Biochemist: The target is the THUMP domain of human THUMP domain-containing protein 1: DMYKTKKKKTRVILRMLPISGTCKAFLEDMKKYAETFLEPWFKAPNKGTFQIVYKSRNNSHVNREEVIRELAGIVCTLNSENKVDLTNPQYTVVVEIIKAVCCLSVVK

The starting antibody Fv, numbered sequentially along each chain, is: VH: QVQLVQSGAEVKKPGASVKVSCKASGYTFTDDYINWMRQAPGQGLEWMGWIDTDSGETTYADKFQGRVTFTLDTSISTAYMELSRLRSDDTAVYYCARSKKLGSGHAFDKWGQGTLVTVSS VL: DVVMTQSPLSLPVTLGQPASISCRSSQSSPDNNYDMIVHWYLQKPGQSPQLLIYLDSIQIWGVPDRFSGSGSGTDFTLKISRVEAEDVGVYYCMQGSQEPLTFGQGTKLEIK

Structural biologist: All structures and binding changes here are computed predictions rather than measurements.

Biochemist: Can I order heavy-chain D52W without worrying about losing binding?

Structural biologist: D52, in CDR-H2, has no steady target contact. But no, predicted binding drops, so the parent stays. Tryptophan finds no partner either. Heavy-chain L102 loses its hold on target V53, Y54 and K55, and heavy-chain K101 approaches the like-charged target R64, suggesting that the bulk displaces CDR-H3.

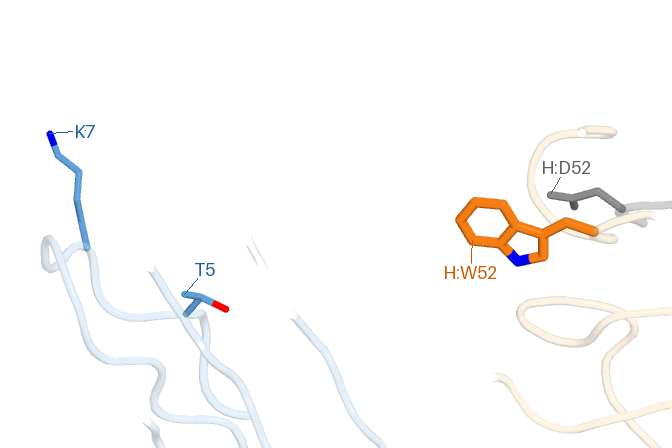
Heavy-chain D52W is shown with target T5 and K7, the old side chain gray, the new orange and the target blue. Only one of the repeated predictions is pictured each time, with dashes for its possible hydrogen bonds; the discussion ignores those that don't recur across predictions.

Biochemist: Would swapping the parent for light-chain W61K improve our hit?

Structural biologist: W61, in CDR-L2, rests against target T49 and K83 and pairs backbones with V84. No, the modelled change is lateral. Lysine keeps T49 and the backbone bond, and a new salt bridge to target D85 may offset the lost ring.

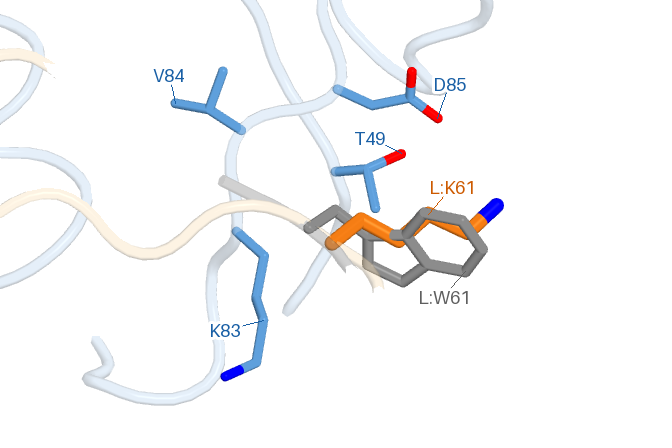
Light-chain W61K is shown with target T49, K83, V84 and D85.

Biochemist: Does heavy-chain W50H lose or gain affinity?

Structural biologist: W50, in CDR-H2, makes no lasting target contact. Neither gain nor loss is predicted. Histidine makes none either, which probably explains the tolerance.

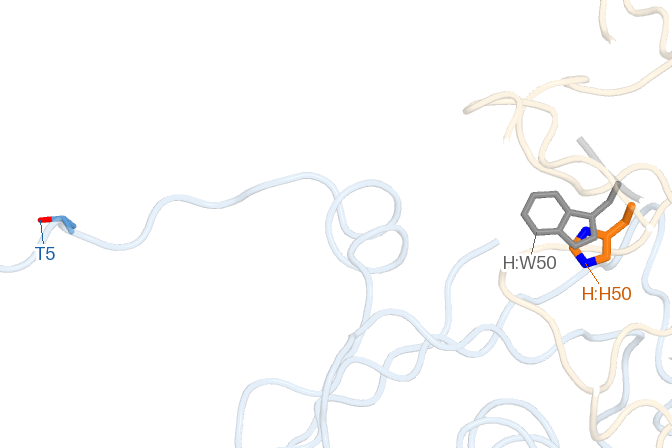
Heavy-chain W50H is shown with target T5.

Biochemist: Does heavy-chain S104H + light-chain I60D reduce the hold on the target?

Structural biologist: S104, in CDR-H3, grazes target I68, while I60, in CDR-L2, lies against target V84. Yes, the predicted hold is greatly reduced. The mutant cannot be placed reliably, so its contacts are uncertain. A charge beside valine or crowding by histidine could be costly, but neither mutation is isolated.

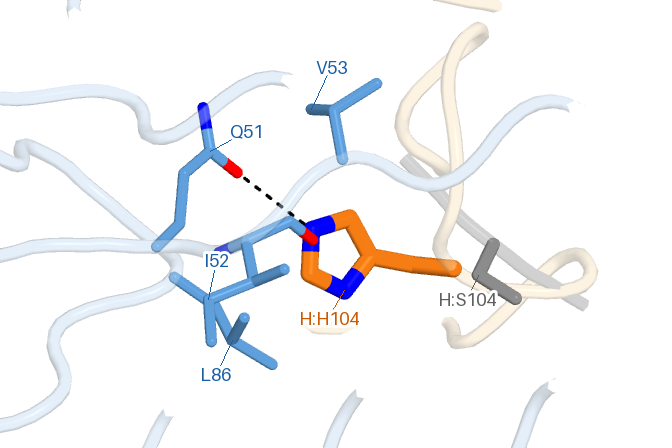
Heavy-chain S104H is shown with target Q51, I52, V53 and L86, the parent overlaid on the new pose.

Biochemist: Is light-chain N33D better, worse or equivalent?

Structural biologist: N33, in CDR-L1, only brushes target E66. The mutant is computed to be equivalent. Aspartate has no steady contact, suggesting that this position contributes little.

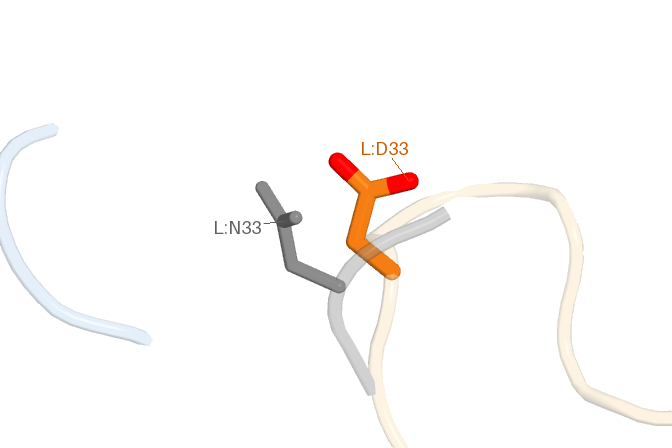
Light-chain N33D is shown with the parent overlaid on the new pose and no target residue near enough to draw.

Biochemist: Does light-chain Y34Q enhance binding?

Structural biologist: Y34, also in CDR-L1, leans on target N63 and E66. No, predicted binding is unaltered. Glutamine hydrogen-bonds to E66, perhaps compensating for the lost packing.

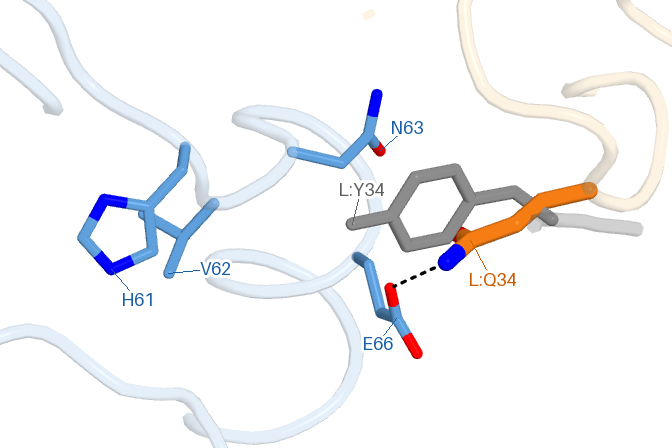
Light-chain Y34Q is shown with target H61, V62, N63 and E66.

Biochemist: Can I order light-chain Q98N without sacrificing binding?

Structural biologist: Q98, in CDR-L3, has no stable partner on the target. Yes, binding is expected to hold steady. The shorter amide has none either, so little seems to depend on it.

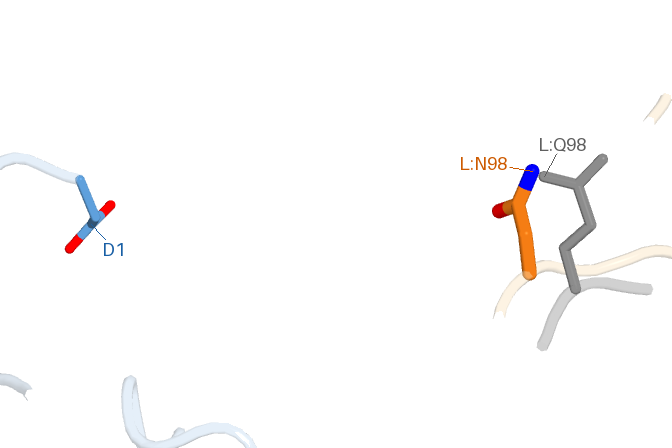
Light-chain Q98N is shown with target D1.

Biochemist: Would light-chain Y34H improve on the parent?

Structural biologist: The parent still has tyrosine against target N63 and E66. Yes, a slight improvement is predicted, and this mutant becomes the parent. The smaller ring keeps N63 and adds nothing, so the contacts don't explain the gain.

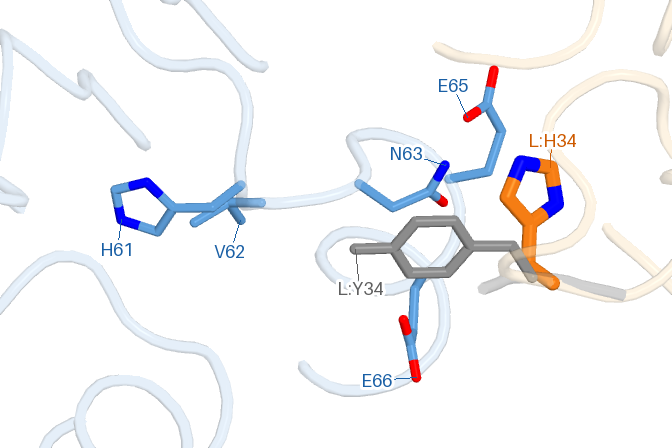
Light-chain Y34H is shown with target N63, E65 and E66.

Biochemist: Does light-chain H34I gain or lose affinity against that parent?

Structural biologist: H34 sits against target N63. Modelled affinity stays level, so histidine remains. Isoleucine touches both N63 and E66, suggesting that a ring is optional here.

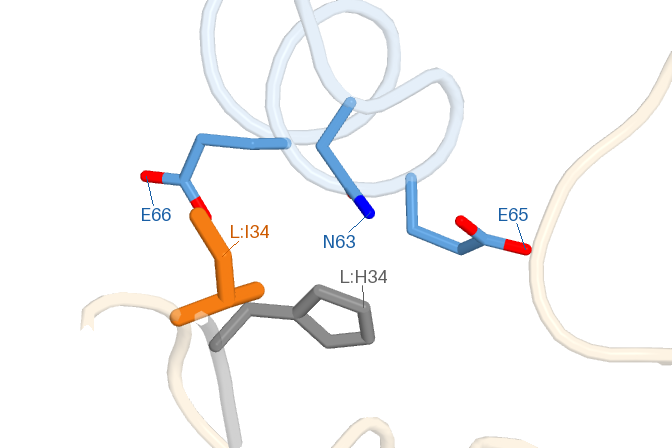
Light-chain H34I is shown with target N63, E65 and E66.

Biochemist: Does heavy-chain L102Y loosen the hold?

Structural biologist: L102, in CDR-H3, lies against V53 and K55 on a target strand, and its backbone hydrogen-bonds to target Y54 and R64. No, the predicted hold is unaffected. Tyrosine preserves all these contacts, so there appears to be room for it.

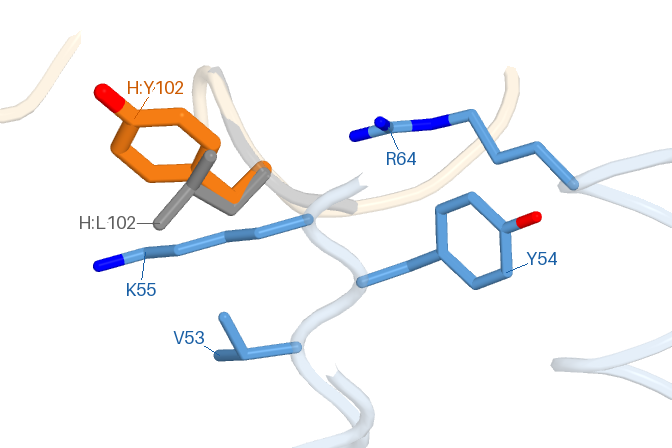
Heavy-chain L102Y is shown with target V53, Y54, K55 and R64.

Biochemist: How does heavy-chain S104A rate: better, worse or equivalent?

Structural biologist: In this parent, S104 touches and hydrogen-bonds to target E65. The mutant is a better binder in the prediction and becomes the parent. Alanine gives up that bond but nestles against E65 and I68 on the target helix. A small nonpolar group probably suits I68 better than a hydroxyl does.

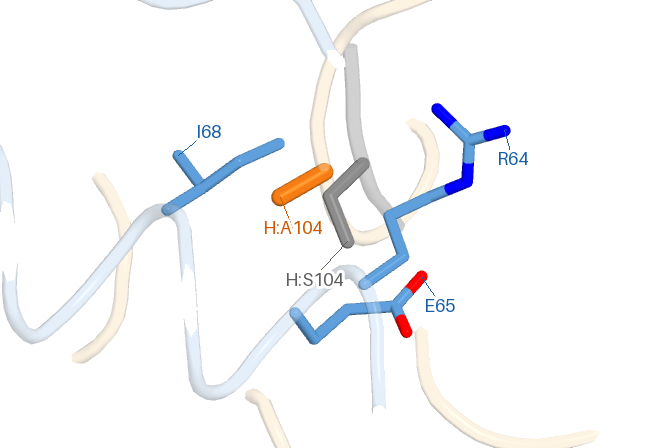
Heavy-chain S104A is shown with target R64, E65 and I68.

Biochemist: Does heavy-chain L102G strengthen binding?

Structural biologist: Leucine still meets target V53 and K55, with its backbone bonded to Y54 and R64. No, computed binding is unchanged. Of those contacts, glycine keeps only the Y54 bond, while neighbouring heavy-chain K101 gains a backbone bond to R64. With leucine, tyrosine and glycine comparable, the backbone probably matters most.

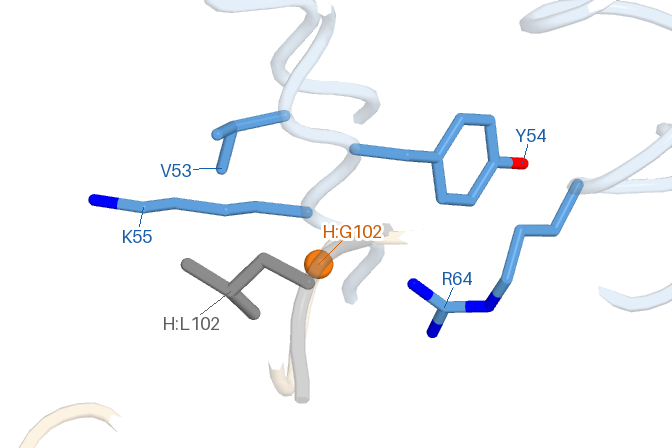
Heavy-chain L102G is shown with target V53, Y54, K55 and R64.

Biochemist: Can I order heavy-chain R98Q and expect to keep binding?

Structural biologist: R98, in CDR-H3, just skims target L86 and T87. Yes, predicted binding holds steady. Glutamine has no persistent contact, suggesting that those light touches are dispensable.

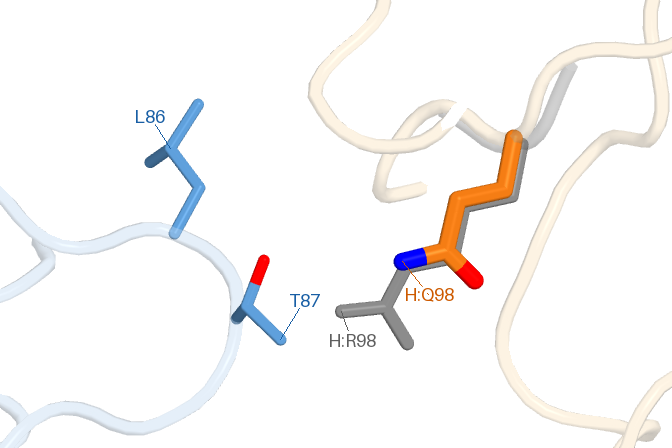
Heavy-chain R98Q is shown with target L86 and T87.

Biochemist: Would switching to heavy-chain K110L improve our hit?

Structural biologist: K110, in CDR-H3, only grazes target T87 in this parent. No, it is modelled as a sideways move. Leucine grazes T87 too, so the charge seems unimportant.

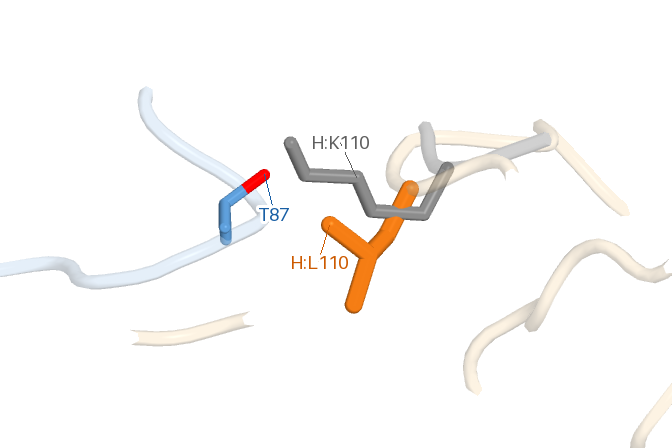
Heavy-chain K110L is shown with target T87.

Biochemist: Does heavy-chain H106Y + light-chain I58F lose or gain affinity?

Structural biologist: H106, in CDR-H3, lacks a steady contact, while I58, in CDR-L2, touches target A72 and V84. The mutant gains predicted affinity, and both mutations are kept. Y106 still has no partner, but F58 spreads over target R69, A72, G73 and C76, and light-chain Q59 gains a backbone bond with target V84. The small alanine and glycine plausibly leave a flat spot on the helix for a ring, although neither mutation can be credited alone.

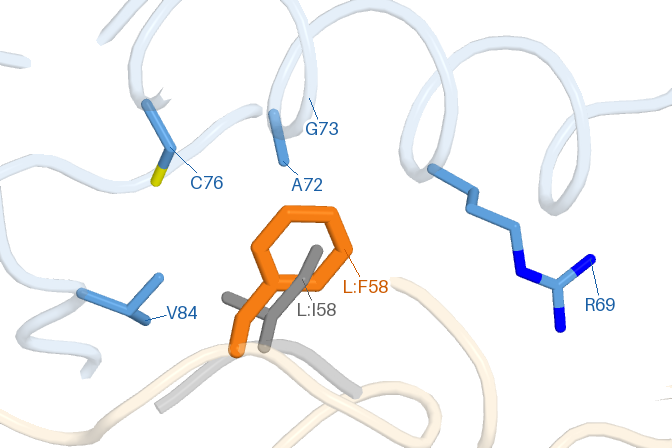
Light-chain I58F is shown with target R69, A72, G73, C76 and V84.

Biochemist: Which design is best overall?

Structural biologist: The one carrying heavy-chain S104A + H106Y and light-chain Y34H + I58F, which is predicted to bind far better than the start: VH: QVQLVQSGAEVKKPGASVKVSCKASGYTFTDDYINWMRQAPGQGLEWMGWIDTDSGETTYADKFQGRVTFTLDTSISTAYMELSRLRSDDTAVYYCARSKKLGAGYAFDKWGQGTLVTVSS VL: DVVMTQSPLSLPVTLGQPASISCRSSQSSPDNNHDMIVHWYLQKPGQSPQLLIYLDSFQIWGVPDRFSGSGSGTDFTLKISRVEAEDVGVYYCMQGSQEPLTFGQGTKLEIK

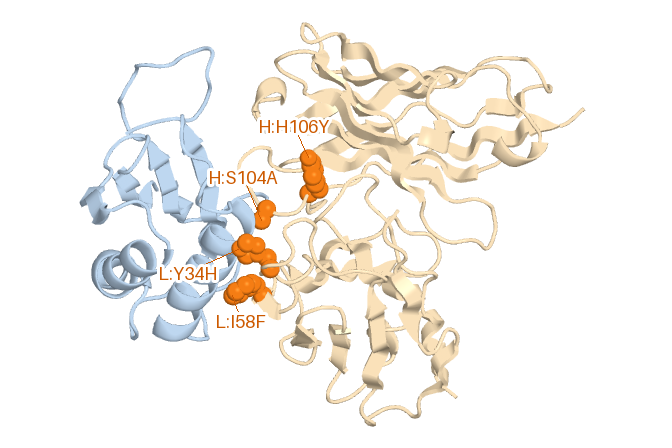
The whole final complex is shown with the target pale blue, the binder pale orange and the mutated side chains as orange spheres.

Biochemist: What does this target want from a binder?

Structural biologist: The predictions favor nonpolar packing along the target helix from E65 to C76: a small alanine at heavy-chain 104, leucine at light-chain 55, and phenylalanine at light-chain 58, accompanied by heavy-chain Y106. Near target N63, histidine has a slight edge over tyrosine at the otherwise tolerant light-chain 34.

On the target loop from K83 to T87, they favor hydrophobic cover for V84 and L86, supplied by light-chain Y54 and I60. Light-chain D56 and D65 form salt bridges with target R69 and K83, and heavy-chain D109 hydrogen-bonds to target T87, though no mutant tests those three. Heavy-chain 102 and light-chain 61 pair backbones with target Y54 and V84, respectively, and accept quite different side chains.

The predictions argue against tryptophan at heavy-chain 52, even though that position makes no steady contact, and against combining histidine at heavy-chain 104 with aspartate at light-chain 60.